Q: The target is a DUF2470 domain-containing protein from Entotheonella, possibly just one domain of it, and the binder is a nanobody. Where do they meet?

Target sequence: MTDNRFDPETERYMVDYMNQNHSASVYWYARTYGDLWDAENASMLSIDKEGMELNVEMPDGERQIRIVFDHVLEDDDDAQSTLIEMSMKAREIIMNRAEQRRQEAG

Starting nanobody: QVQLVETGGGLVQAGGSLRLSCVASGGIFGIRIMGWFRQAPGKERDFVAGIRWFSGSTYYQDSVKGRFTISRDNAKNTVYLQMNSLKPEDTAVYYCKAQRIVGGRSGPTYDVWGRGTLVTVSS

Modelled complex:
Amino acid sequence: MTDNRFDPETERYMVDYMNQNHSASVYWYARTYGDLWDAENASMLSIDKEGMELNVEMPDGERQIRIVFDHVLEDDDDAQSTLIEMSMKAREIIMNRAEQRRQEAG
Amino acid sequence: QVQLVETGGGLVQAGGSLRLSCVASGGIFGIRIMGWFRQAPGKERDFVAGIRWFSGSTYYQDSVKGRFTISRDNAKNTVYLQMNSLKPEDTAVYYCKAQRIVGGRSGPTYDVWGRGTLVTVSS
Repeated sequence: MTDNRFDPETERYMVDYMNQNHSASVYWYARTYGDLWDAENASMLSIDKEGMELNVEMPDGERQIRIVFDHVLEDDDDAQSTLIEMSMKAREIIMNRAEQRRQEAG
Repeated sequence: QVQLVETGGGLVQAGGSLRLSCVASGGIFGIRIMGWFRQAPGKERDFVAGIRWFSGSTYYQDSVKGRFTISRDNAKNTVYLQMNSLKPEDTAVYYCKAQRIVGGRSGPTYDVWGRGTLVTVSS
């Protein structure tokens, strides 16, 4: 096991911050990167330098998934920037999917 | 576009306490560091305390360490400065500042300032 963990207090702060202030982003991560489009809610359980663990509420129960980052995070600034970029990409994916559904319905 | 609003300033006797609040609104996900600076009459604006927004790490000017505490309420997007054991030399206008990300991971940052709140400590 590589030591790609954040300090425990730092990790808890990051997890709490994302769940308290950016819960919509965490929900988007589960739907897009987790391919769980019928998810009803999601929360972050943990984060390390390689990825994050999410708890996802599905119509048929809860699931725990891991989303892997596209690089090993260097520090907390990189973690923040990466999560912001992932939020922007997830929003784009959601909007493109919604547009495709409108075109297919018509 | 982040906006910062400070409250909590006022007149207090030496040895007393005040709590300053700074509410951030707008695009807050991009804030790296939020903190407090102060400017006494005829002096330059000096760093007081700061907190890293995403990680929670705190920093203090030596002269306030042990007397002032910076903290954050994530649910309210608010940073607090608890000021205890106040001295006349703490008299100043206190400014909230947010350092924001501009561009990518290695890009420069951009500062946003509040309007300031006056703290007067009488002897």

A: The site is mostly helical. One stretch of the target presents Y13, M14, Y17 and M18, and another runs from the acidic D76, D77 and D78 through Q80 to I84. Numbering is sequential along each chain, with no antibody scheme. All structures and changes in binding here are predictions, and none is a measurement. Each step mutates the template, meaning the best design so far.

Q: What does R105S do in the nanobody's CDR3?

A: R105 forms a salt bridge with target D78, hydrogen-bonds to target H71 and rests against target S81. Predicted binding is about the same after the mutation, so the template stays. Serine retains only the contact with S81, which suggests that the arginine's polar bonds bring little net gain, perhaps because water competes for them.

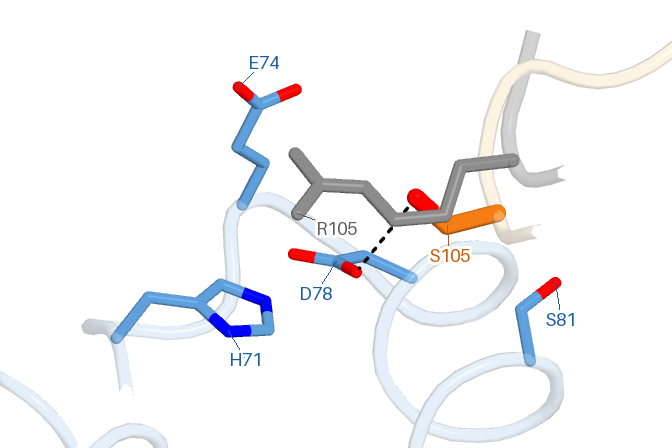
R105S is shown near target H71, D78 and S81, with the old side chain gray, the new one orange and target residues blue. In every panel, a dashed line is a polar contact in that particular model; the text goes by what most predictions agree on, which may be fewer bonds.

Q: And the same exchange in CDR1, R32S?

A: R32 makes a salt bridge with target D77 and a hydrogen bond to target S81. The mutant is predicted to bind more weakly and is set aside. It cannot be placed reliably on the target, but serine presumably lacks the reach and charge to engage D77.

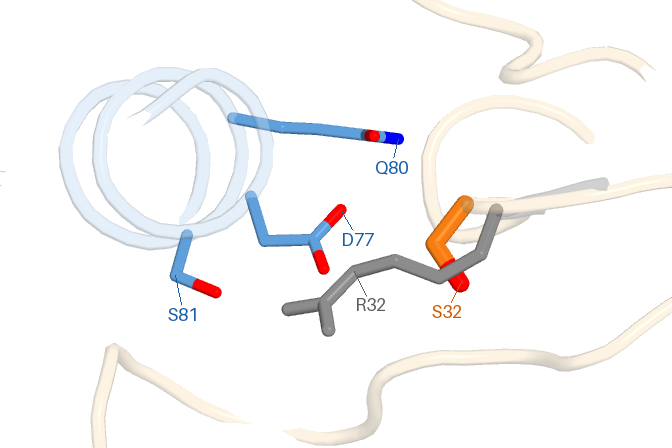
R32S is shown with target D77, Q80 and S81.

Q: What about S55A in CDR2?

A: S55 lies against target D76 and hydrogen-bonds to it. With alanine the modelled interface improves, and this design becomes the template. A55 still touches D76, without the hydrogen bond. Possibly the hydroxyl costs more to strip of water than its bond repays, so a small nonpolar group suits the spot better.

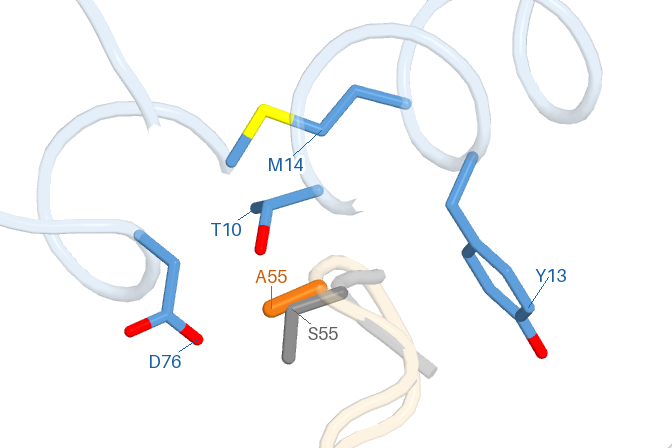
S55A is shown with target T10, Y13, M14 and D76.

Q: How do F54W and I101P fare together?

A: F54, in CDR2, nestles among target M14, Y17, M18, A79, Q80 and L83, while I101, in CDR3, only grazes target S81 and I84. The pair scores far below the template and is dropped. No dependable pose emerges. Tryptophan may overfill the largely hydrophobic pocket, or proline may distort CDR3; this step cannot separate the two.

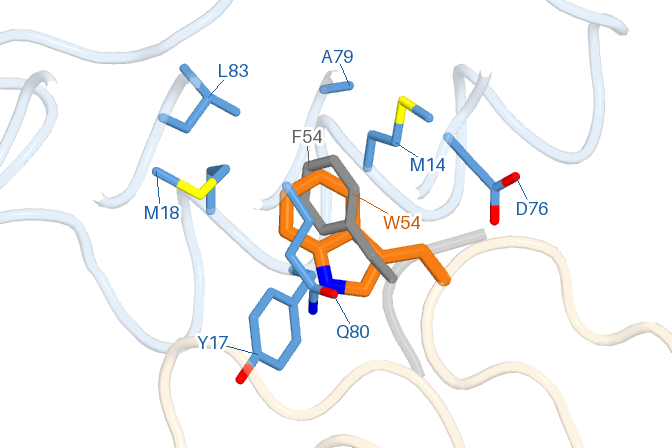
F54W is shown among target M14, Y17, M18, A79, Q80 and L83.

Q: What happens with G30S in CDR1?

A: G30 makes only glancing contact with target Q80 and I84. Predicted binding is essentially unchanged, and the template keeps glycine. Serine brushes the same residues just as lightly, so there seems to be room for it but little for it to gain.

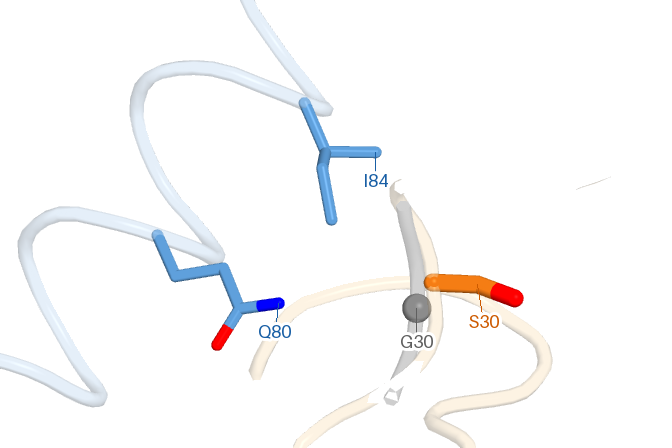
G30S is shown beside target Q80 and I84.

Q: And R32Q?

A: In this template, R32 pairs with the charge of target D77 and hydrogen-bonds to its backbone, as well as to target Q80 and S81. Glutamine is predicted to diminish binding, so arginine stays. The new contacts are uncertain. Since serine and the longer glutamine both fall short, polarity alone probably cannot replace arginine's charge and reach.

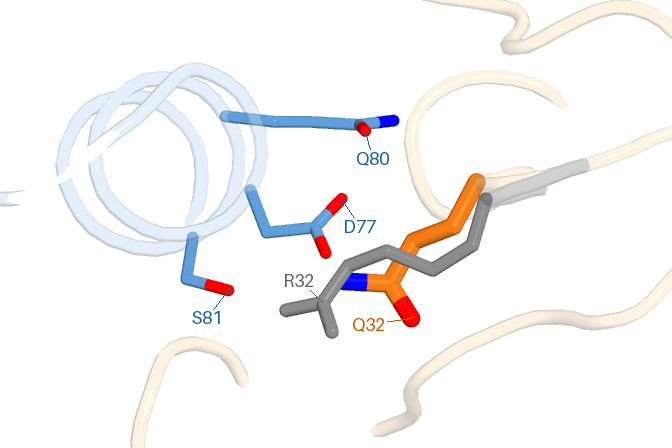
R32Q is shown with target D77, Q80 and S81.

Q: What comes of combining R52K and W53F in CDR2?

A: R52 forms salt bridges with target D76 and D77, and W53 leans on target Y17 and hydrogen-bonds to it. The double mutant is predicted to bind much more tightly, and both mutations join A55 in the template. K52 keeps the salt bridges, while F53 meets Y17 without the hydrogen bond.

Elsewhere, the nanobody's I101 settles against target I84. Its framework residue R72 gives up packing against target Y13 and replaces nanobody N77 as the hydrogen-bond partner of target N21. The smaller side chains may let the nanobody seat itself better, though neither can be credited alone.

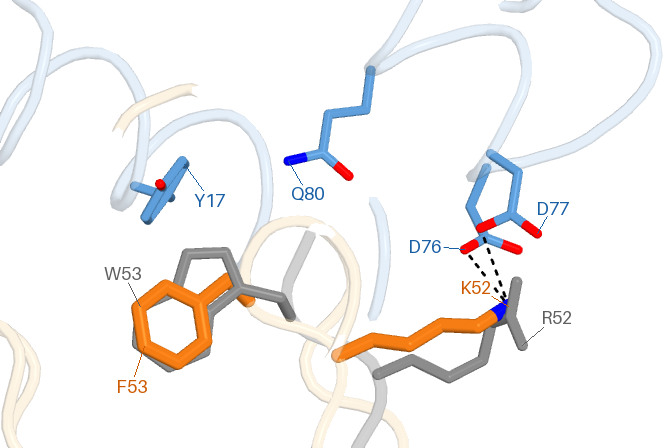
R52K and W53F are shown with target Y17, D76, D77 and Q80.

Q: What about F29E together with G104L?

A: F29, in CDR1, now rests on target H22 and I84, and G104, in CDR3, skims target S81, I84, E85 and M88. The modelled interface deteriorates, so the template stands. E29 contacts only H22, and L104 lightly touches S81 and E85. Either mutation, or both, could be responsible.

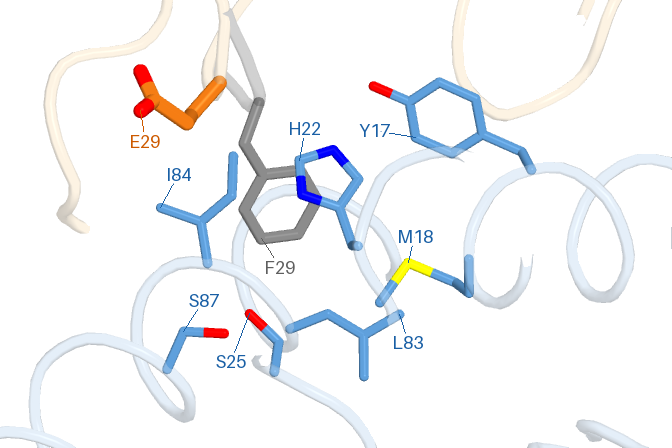
F29E is shown near target Y17, M18, H22 and I84.

Q: How does the nanobody respond to K52N with G56Y?

A: K52 bridges to target D76 and D77, while G56, also in CDR2, just reaches target Y13. This design is predicted to bind far worse and is not kept. Its placement is unclear. Asparagine removes a positive charge facing the acidic patch, and tyrosine adds bulk where the loop may need glycine's flexibility, so both are plausible causes.

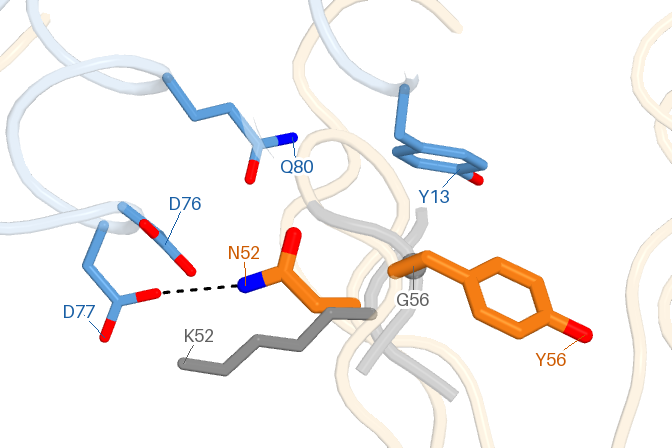
K52N and G56Y are shown with target Y13, D76, D77 and Q80.

Q: What does G104L do by itself?

A: G104 sits at the fringe of target S81, I84, E85 and M88. The mutant scores below the template, and glycine remains. Leucine merely grazes S81 and E85, and the neighbouring nanobody R105 loses its packing against S81. Nanobody R72 returns to target Y13, handing target N21 back to nanobody N77. Leucine may disturb the loop without adding useful contact, which could also account for the result when it is paired with F29E.

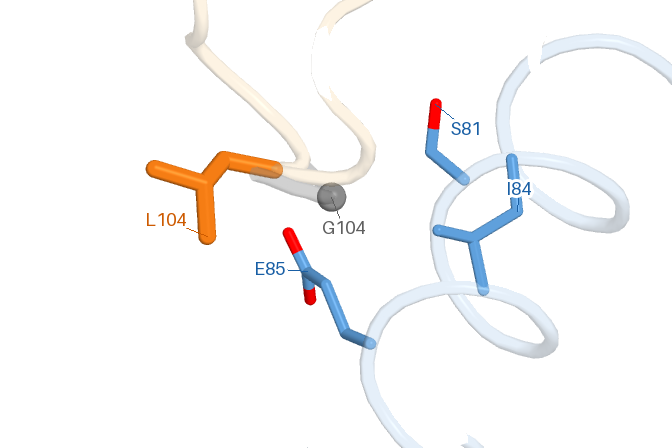
G104L is shown beside target S81, I84 and E85.

Q: And I31L in CDR1?

A: I31 hydrogen-bonds to target Q80 through its backbone. Leucine is predicted to diminish binding sharply and is discarded. The backbone bond survives, and target N21 switches from nanobody R72 to N77, which hardly explains so large a loss. Isoleucine's branching close to the backbone may support the shape of the loop.

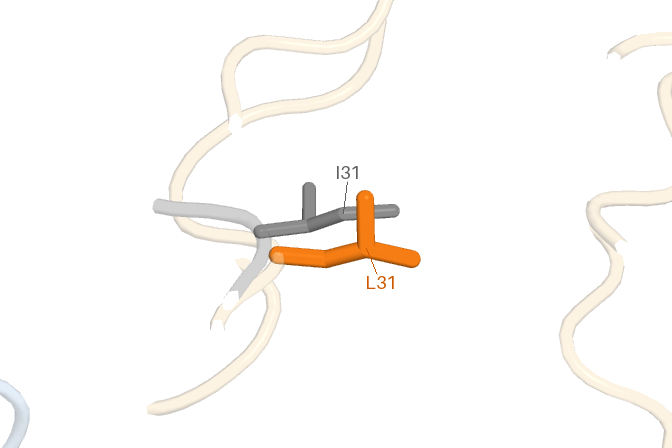
I31L is shown alone, with no target residue close enough to be drawn.

Q: What is the effect of A55F?

A: A55 is tucked against target D76. With phenylalanine the modelled interface deteriorates badly, so alanine is retained. There is no trustworthy pose to inspect, but a large ring probably cannot fit in a space that accommodates serine or alanine.

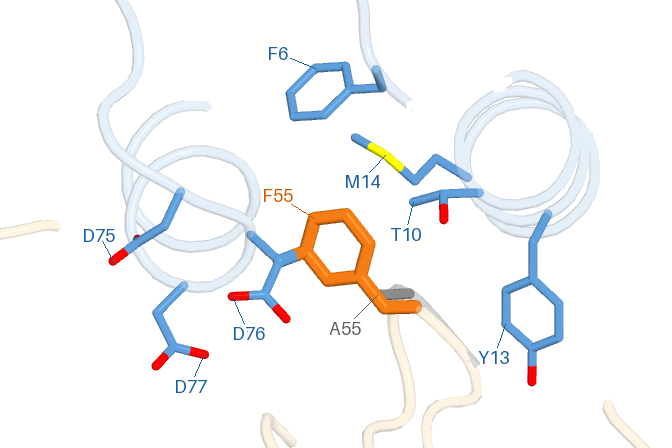
A55F is shown near target T10, Y13, M14 and D76.

Q: How about F53L?

A: F53 lies against target Y17. The leucine version scores about level with the template, which keeps phenylalanine. L53 still meets Y17. Nanobody N74 gains contact with target Q20, nanobody I101 loses its packing against target I84, and target N21 again trades nanobody R72 for N77. Hydrophobic contact seems sufficient here, with or without a ring.

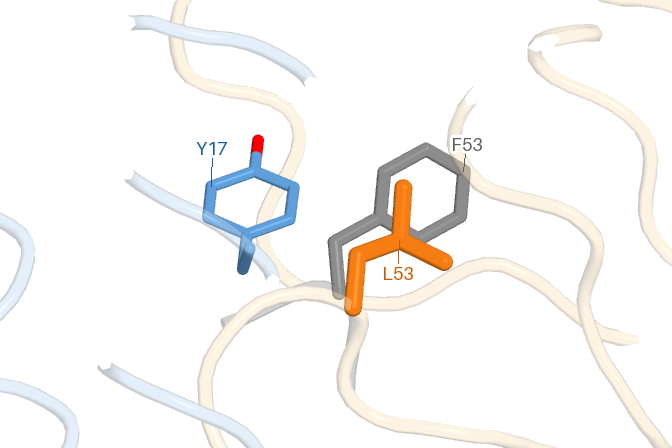
F53L is shown beside target Y17.

Q: And the same exchange in CDR1, F29L?

A: F29 touches target H22 and I84. Predicted binding hardly moves, and the template is unchanged. L29 has no persistent contact with the target, and nanobody R72 loses its bond to target N21. The ring's packing therefore appears to contribute little in this template.

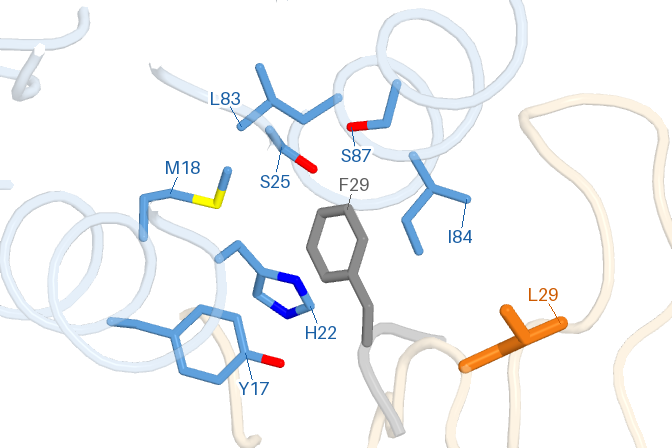
F29L is shown near target Y17, M18, H22 and I84.

Q: What does F29E do on its own?

A: It replaces the same ring resting on target H22 and I84. The mutation is predicted to boost binding and enters the template. E29 stays against H22 but leaves I84, and the bond from nanobody R72 to target N21 is lost. These contacts do not clearly explain the gain; a carboxylate may suit the histidine's surroundings, although no salt bridge appears. Together, the single mutants point to G104L as the liability in the earlier pair.

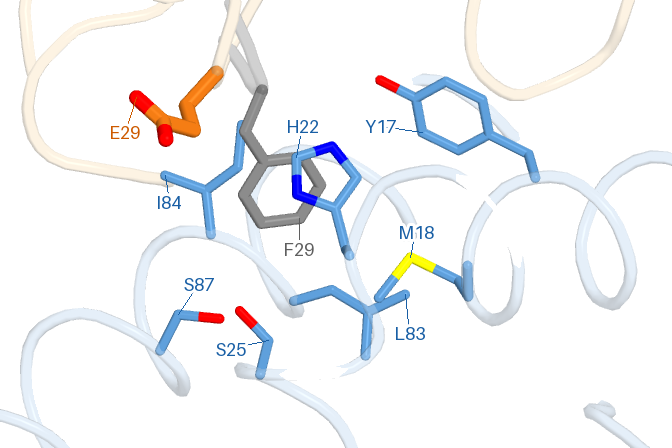
F29E is shown with target H22 and nearby Y17, M18 and I84.

Q: What happens with F54I and G104Y?

A: F54 occupies the pocket formed by target M14, Y17, M18, A79, Q80 and L83, and G104 brushes target S81, I84, E85 and M88. The combination is predicted to bind much more weakly and is dropped. Its pose is unresolved. Isoleucine may fill the pocket poorly, and tyrosine may upset CDR3 as leucine seems to, but their shares are unknown.

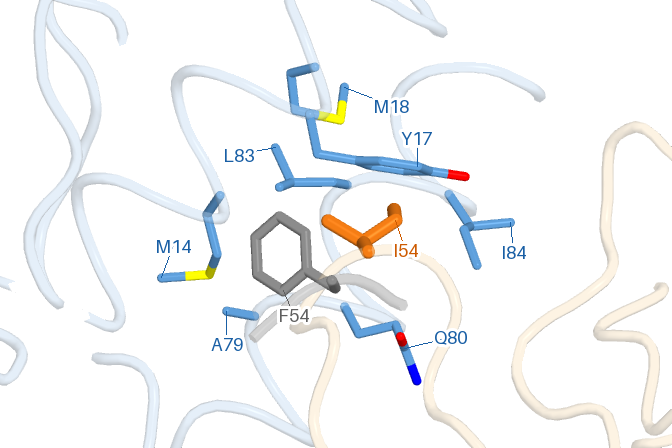
F54I is shown among target M14, Y17, M18, A79, Q80 and L83.

Q: Which design comes out best overall?

A: The one carrying F29E, R52K, W53F and S55A. It is predicted to bind far better than the starting nanobody, and its interface is modelled with confidence.

Final nanobody: QVQLVETGGGLVQAGGSLRLSCVASGGIEGIRIMGWFRQAPGKERDFVAGIKFFAGSTYYQDSVKGRFTISRDNAKNTVYLQMNSLKPEDTAVYYCKAQRIVGGRSGPTYDVWGRGTLVTVSS

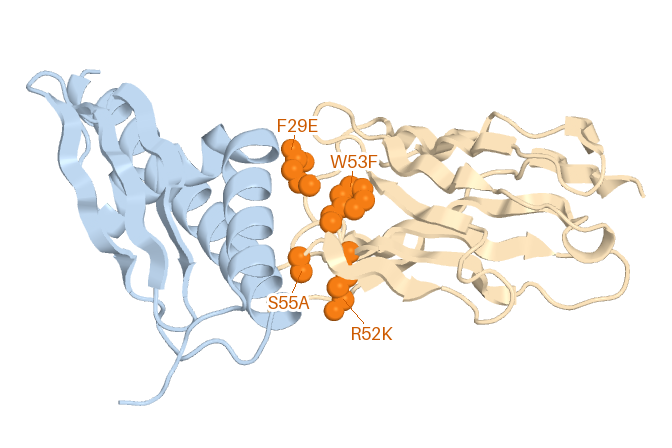
The whole final complex is shown with the target pale blue, the nanobody pale orange and the side chains that differ from the start as orange spheres.

Q: What does this target want from a binder?

A: The predictions favor a hydrophobic centre with positive charges alongside. The nanobody's F54 fills the pocket between the target's helical stretches, and phenylalanine or leucine at position 53 covers target Y17. Nanobody R32 pairs with target D77, and K52 with target D76 and D77. The case for R32 is the most direct, since positions 52 and 54 change only alongside other mutations. By contrast, the salt bridge from nanobody R105 looks dispensable.

Around that centre, the predictions favor a binder with alanine at 55, glutamate at 29, isoleucine at 31 and glycine at 104. They argue against neutral polar replacements at 32, a large ring at 55, and leucine at 31 or 104. More tentatively, they discourage reshaping the side chain at 54, removing the charge at 52, or introducing proline at 101 or tyrosine at 56 or 104.